Engineer: A lone tryptophan sits in a helix at the binding site of our target, an AMP-dependent synthetase/ligase domain-containing protein from Bradyrhizobium betae. The binder is a 74-residue minibinder.

Target sequence: MAMTRKVQDRFMRNLFDAMYRHADEAGDKVAVSDSNGIIHRGELLAKVIGLAADLGPQPGPIGILAPNGIDWVVAQLGCALAGKIVVPLPTFFSSAQLGHIVRTASVGLILTTNEAKQLTEQS

Starting design: YRVFKGISLDEAVQRVIDEVLEEYPDAEYSVFPLDPNAGYRIAFFLDGEDLIIYAFTVDEEGDVIIPNEMKLSI

Structure prediction before any mutation:
Amino acid sequence: MAMTRKVQDRFMRNLFDAMYRHADEAGDKVAVSDSNGIIHRGELLAKVIGLAADLGPQPGPIGILAPNGIDWVVAQLGCALAGKIVVPLPTFFSSAQLGHIVRTASVGLILTTNEAKQLTEQS
Amino acid sequence: YRVFKGISLDEAVQRVIDEVLEEYPDAEYSVFPLDPNAGYRIAFFLDGEDLIIYAFTVDEEGDVIIPNEMKLSI
């Protein structure tokens, strides 16, 4: 019970309070980089808020199927802000393995990228 | 990505927590379990500035996998 709902909620409040302050005070500082580019703190927070709003009414757990990168981070934080349960979906798993996880965890929606879709279709 | 063989998901999660806390003793963190058979996430908040996020899953052979790990400045 070291990781209770109270601990998770406090952690998330502290995290997003900091994100709001940093976006206001130093929004032009680089937050994340990947092979496709960079995103600054201000834009990152804006994308996270936008995704969370879009996810709001979605029932059930959200699967995230993406390689490391900006899109993966936005998906993780957007689901967290929207209070969604996240199910990790590795890009290097076969379609059969991914299907098993989706069924077993009752995933209701999968957030993915074109890159990840191409990788999983190849397998 | 990183693979753990011969240990449980809970053991792998704890091992990563121990590793991160060894380098960042004051890190705050939270574990977000879904199901021991489906996976976990851990997030570490470092000195009010940086965030590390790990995703964990278990494959059909029972091996514990970290398919994603990212550090960012927030």

Analyst: That tryptophan is the target's W72, contacted by binder I53, N68 and M70. Every structure here is predicted, and the binding verdicts are computed from those structures, not measured.

Engineer: Judge the binder's Y1H substitution: does predicted binding drop?

Analyst: No, it climbs, and this becomes the best design so far. Position 1, in the binder's opening loop, rests against target F92 with either side chain. Histidine keeps a flat ring while being smaller and more polar, which may suit a chain end, but the unchanged contact doesn't explain the gain.

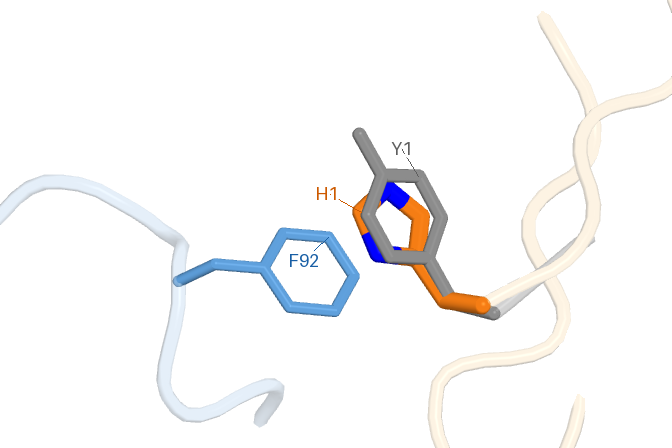
Binder Y1H beside target F92, with the old side chain gray, the new one orange and target residues blue. Each close-up shows one of several predicted models, with close polar atoms joined by dashes; the discussion ignores those that don't recur across predictions.

Engineer: Is T57M expected to enhance or reduce affinity?

Analyst: Neither, so it is set aside. Threonine, in the binder's fourth strand, touches target P90 and F93, and methionine also reaches P88. A greasy side chain matches those rings, but its flexibility may offset the extra contact.

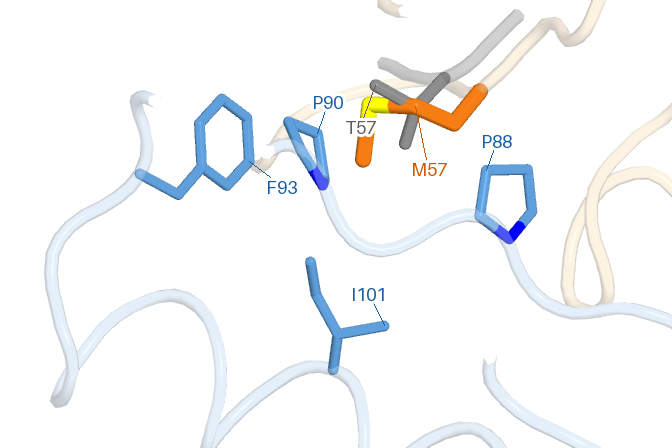
Binder T57M with target P88, P90, F93 and I101.

Engineer: Is binding better after V31L/L51V, or not?

Analyst: Not better; it is predicted to be unchanged, and neither is kept. In the second strand, position 31 loses contact with target M1 and M3 but retains its backbone hydrogen bond to Q8. In the fourth, position 51 still meets target L15.

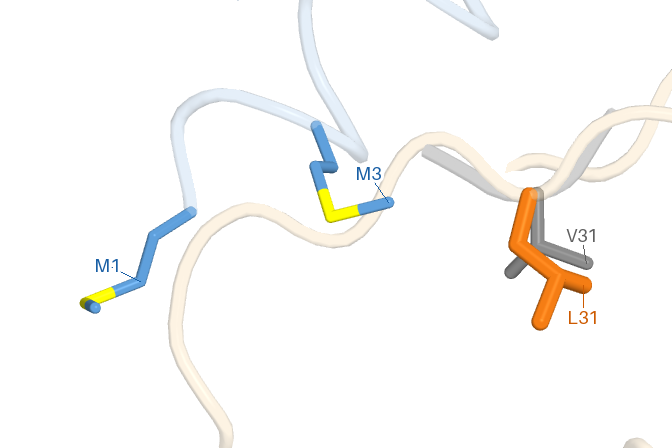
Binder V31L with target M1 and M3.

Engineer: Tell me what F45D does to affinity.

Analyst: It leaves the predicted affinity about the same, so F45 stays. This third-strand phenylalanine lies against target F11, L15 and A18, while aspartate touches only F11. Trading a ring for a charge on an oily surface usually costs something, so this ring seems to contribute less than its contacts suggest.

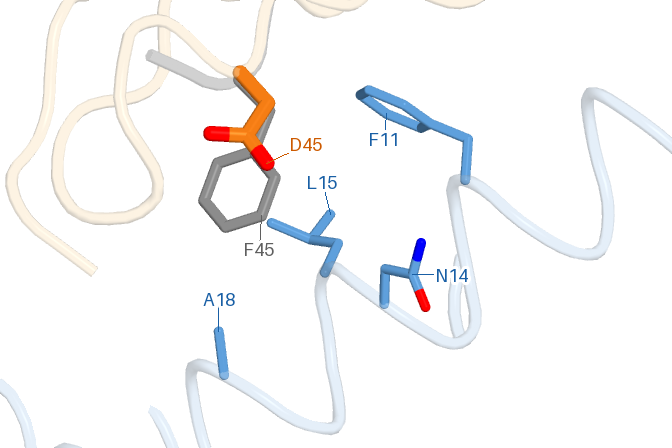
Binder F45D with target F11, N14, L15 and A18.

Engineer: Tell me plainly whether L51V alone helps or harms binding.

Analyst: Neither, really, in the prediction, and we keep leucine. The shorter valine still reaches target L15, so either hydrophobic side chain appears adequate.

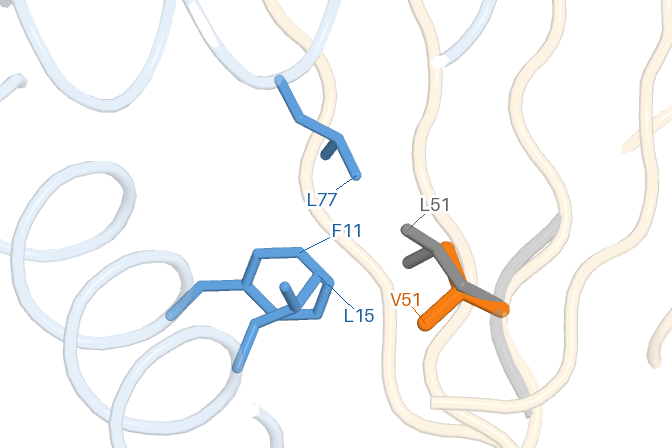
Binder L51V with target F11, L15 and L77.

Engineer: Does the E69L variant bind less or more avidly than the best design so far?

Analyst: About equally, as modelled, and it isn't adopted. This sixth-strand residue hydrogen-bonds to target N68 through its backbone, which leucine does as well as glutamate. That probably explains why removing the charge matters little.

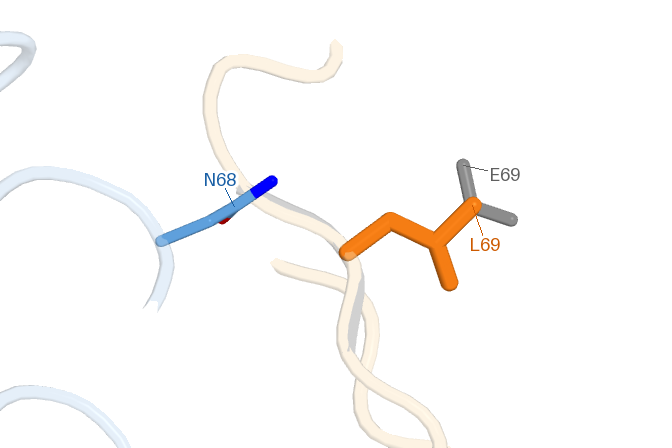
Binder E69L with target N68.

Engineer: Judge A38I/N68F: does binding drop?

Analyst: No, it is predicted to hold steady, and the pair is left behind. In a loop, binder A38 only grazes target V87, P88 and A105, whereas isoleucine sits against T104 and A105. Binder N68, in the sixth strand, hydrogen-bonds to the target's N68, W72 and A66 backbone. Phenylalanine gives up those bonds and spreads across target P67, N68, W72 and P88 through P90. New packing may balance lost bonds, though the substitutions can't be judged separately.

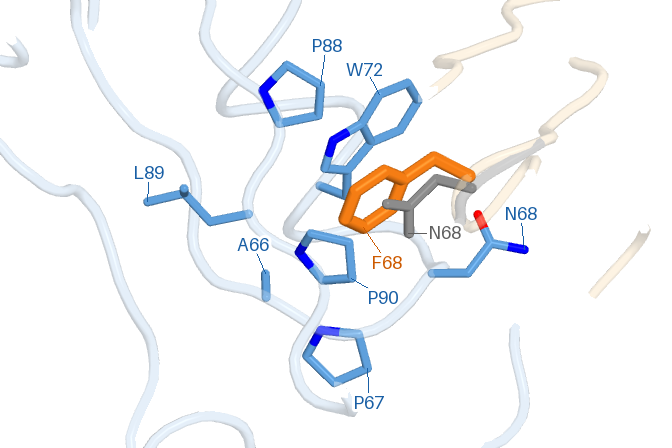
Binder N68F with target A66, P67, N68, W72, P88, L89 and P90.

Engineer: Is F32H/T57I expected to be enhancing or reducing?

Analyst: Expected to be enhancing, and both join the best design so far. In the second strand, F32 touches target Q8, F11 and M12, while histidine keeps only Q8. Isoleucine at 57 retains target P90, leaves F93 and gains P88 and I101. Meanwhile, binder R41 loses its hydrogen bond to target Q76. Branched isoleucine is stiffer than the methionine tried earlier and may fit this nonpolar patch better, but neither substitution can claim the gain alone.

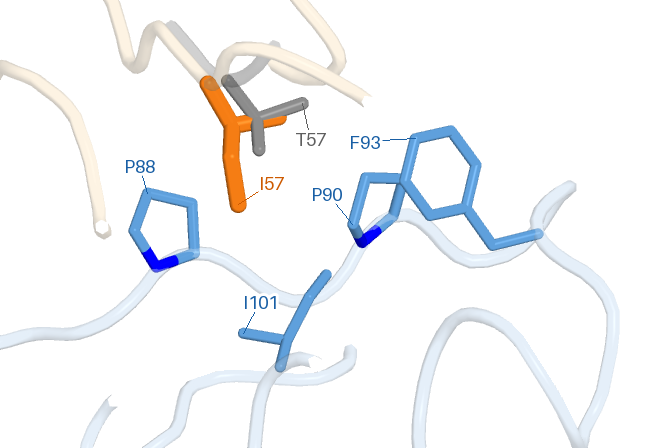
Binder T57I with target P88, P90, F93 and I101.

Engineer: Is binding better after A55P?

Analyst: No, it's predicted to be worse, so alanine stays. A55, in the fourth strand, sits against target P88, and proline adds W72. However, binder I57 loses target P90, and binder L34 loses V86 and P88. Proline lacks a backbone NH and fits strands poorly, so it probably distorts the surrounding sheet.

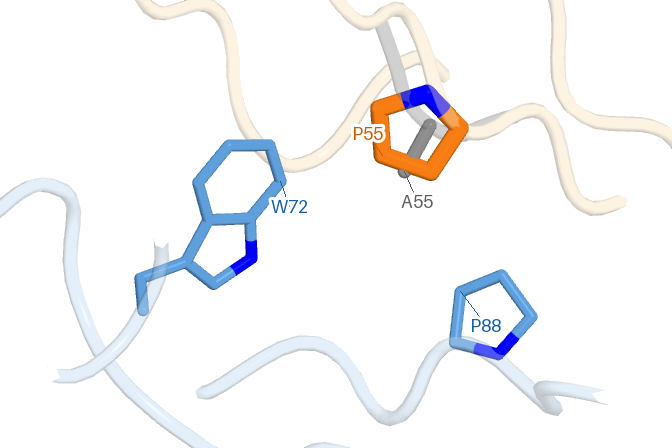
Binder A55P with target W72 and P88.

Engineer: What does L72M do to affinity?

Analyst: It leaves the computed affinity about where it is, and L72 remains. This sixth-strand leucine touches target V32 and V73, while methionine touches only V73. Keeping a hydrophobic side chain against V73 may be enough.

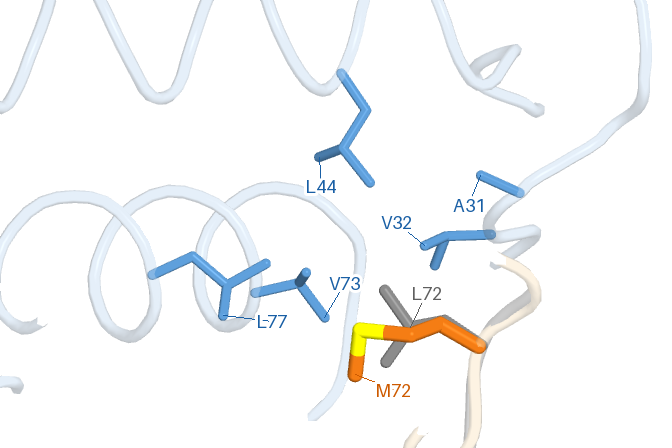
Binder L72M with target A31, V32, L44, V73 and L77.

Engineer: Does H1M/D59M help or harm?

Analyst: It harms predicted binding badly, and both are discarded. Position 1 still touches target F92, and position 59, in the fourth strand, still touches F93. Elsewhere, binder Y29 loses target M3, A55 loses P88, and I57 loses I101. Methionines look suited to phenylalanines, yet these seem to unsettle the wider fit. Which one is responsible is unresolved.

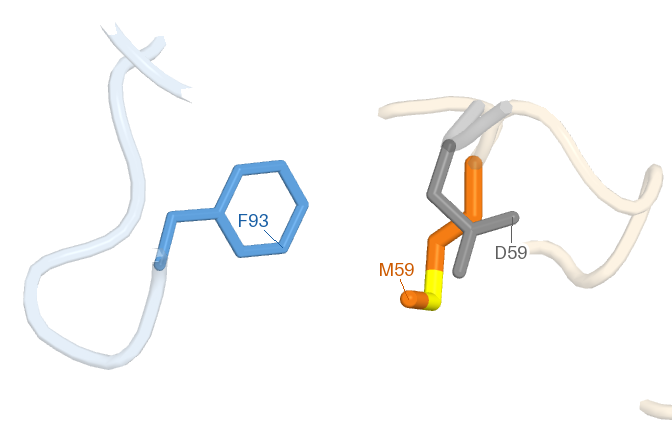
Binder D59M with target F93.

Engineer: Does S30M/E49K bind less or more avidly than the best design so far?

Analyst: Less avidly, by prediction, so neither goes forward. At position 30 in the second strand, methionine extends serine's contact with target F11 to M3, Q8 and M12, while binder H32 loses Q8. In a loop, E49 forms a salt bridge with target R41; lysine loses it and only brushes target H22. Reversing that charge is a plausible cause, but so is crowding by methionine.

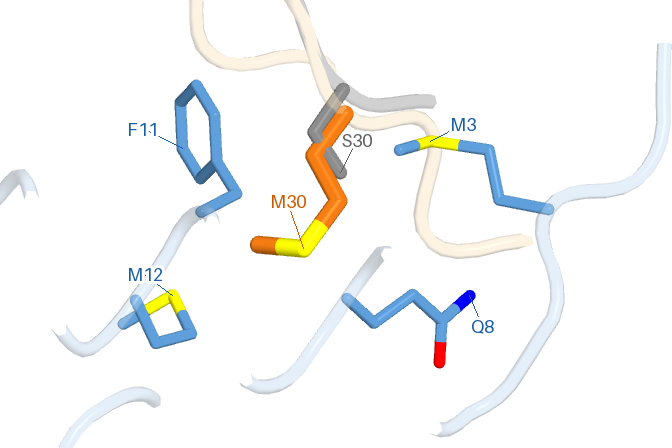
Binder S30M with target M3, Q8, F11 and M12.

Engineer: Judge I42T: does binding drop?

Analyst: No, predicted binding climbs sharply, making this the best design so far. Isoleucine in the third strand has no consistent target contact, and threonine only skims target Q76 and V86. The pose shifts, with binder L34 moving from target V86 and P88 to T4, R5 and Q8. Threonine suits strands while being smaller and more polar, so it may permit a different seating. Its own contacts don't account for so large a gain.

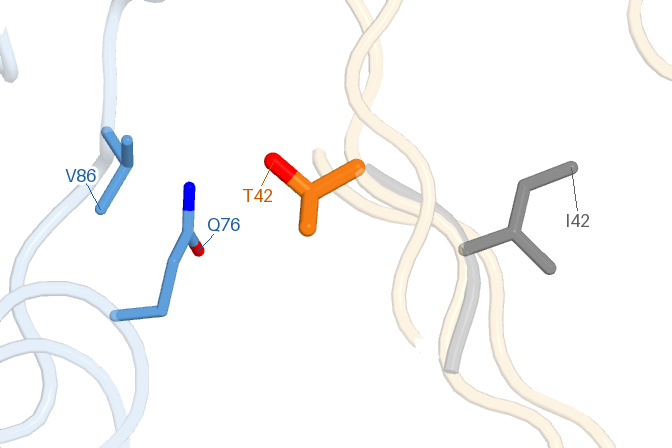
Binder I42T with target Q76 and V86, the old binder laid onto the new pose.

Engineer: Is H32M expected to enhance or reduce affinity?

Analyst: Neither, and histidine stays. In this pose, both side chains lie against target Q8 and M12, suggesting that this contact doesn't require a ring.

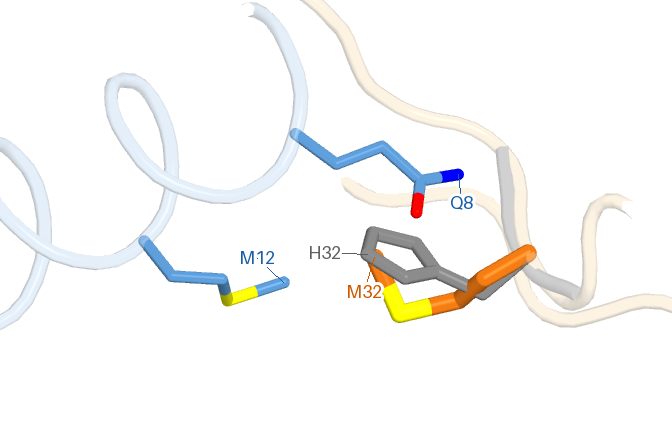
Binder H32M with target Q8 and M12.

Engineer: Is binding better after I74A, or not?

Analyst: Not better; the prediction is essentially unchanged, so I74 is retained. At the binder's tail, alanine keeps both the contact with target M19 and the backbone hydrogen bond to H22. The extra bulk appears dispensable.

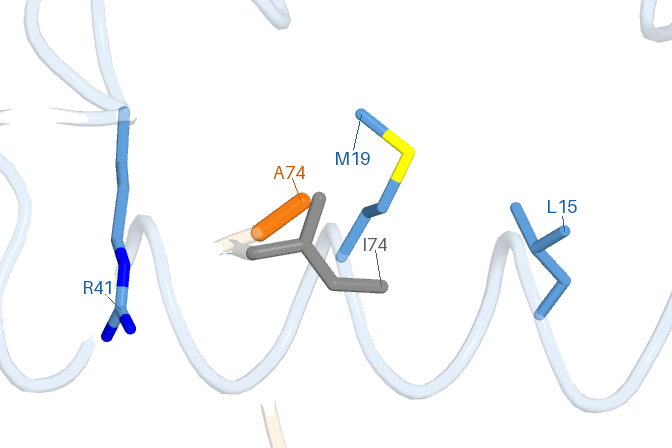
Binder I74A with target L15, M19 and R41.

Engineer: Tell me what F44Y does to affinity.

Analyst: It leaves the expected affinity much the same and isn't kept. Both rings, in the third strand, press against target F11 and M12, and tyrosine adds a hydrogen bond to Q76. That bond may only repay the cost of taking its hydroxyl out of water.

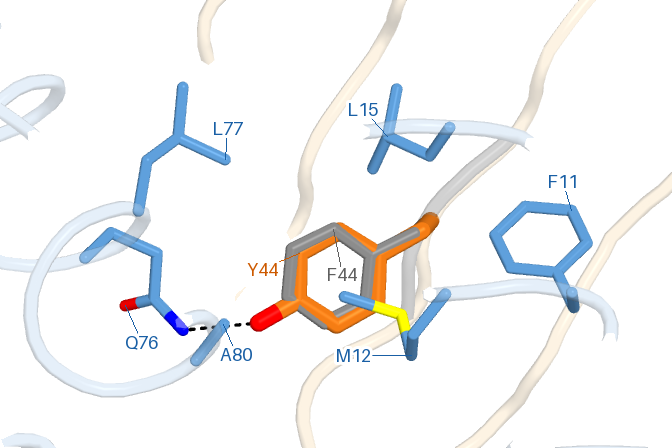
Binder F44Y with target F11, M12, L15, Q76, L77 and A80.

Engineer: Which design comes out best overall?

Analyst: The one carrying Y1H/F32H/I42T/T57I, predicted to bind far better than the start, with a confidently modelled interface.

Final design: HRVFKGISLDEAVQRVIDEVLEEYPDAEYSVHPLDPNAGYRTAFFLDGEDLIIYAFIVDEEGDVIIPNEMKLSI

Its third strand now meets the target through Y40, F44 and L46, where the start uses R41, A43 and F45. That suggests the strand has been reseated, so the F45D result may not apply to this pose.

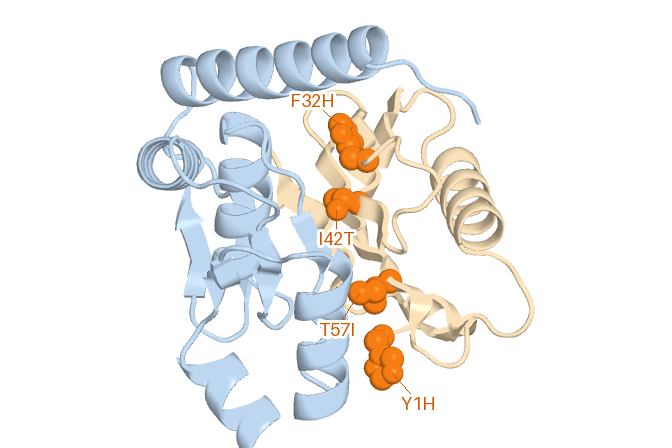
The final complex, with the target pale blue, the binder pale orange and side chains that differ from the start as orange spheres.

Engineer: What does this target want from a binder?

Analyst: The predictions favor a sheet with mostly hydrophobic side chains facing the target. Binder F44, L46 and L51 cover the target's helical patch around F11 and L15, with the ring of Y40 on I85 through P88. Binder I53 and M70 meet target W72, while small A55 and branched I57 sit against P88. Binder I65 and P67 add contact with F92.

Polar contacts accompany that packing: binder N68 bonds to target N68 and W72, S73 pairs backbones with target A31, and acidic E49 meets target K29 and R41. The predictions also favor histidine over tyrosine at binder position 1 and, most strongly, threonine over isoleucine at 42. Positions 32, 51, 69, 72 and 74 tolerate the alternatives described.

They disfavor proline at 55, methionines at both 1 and 59, and methionine at 30 combined with lysine at 49. Avoid adding contacts for their own sake, since predicted binding seems to depend more on how the whole sheet sits.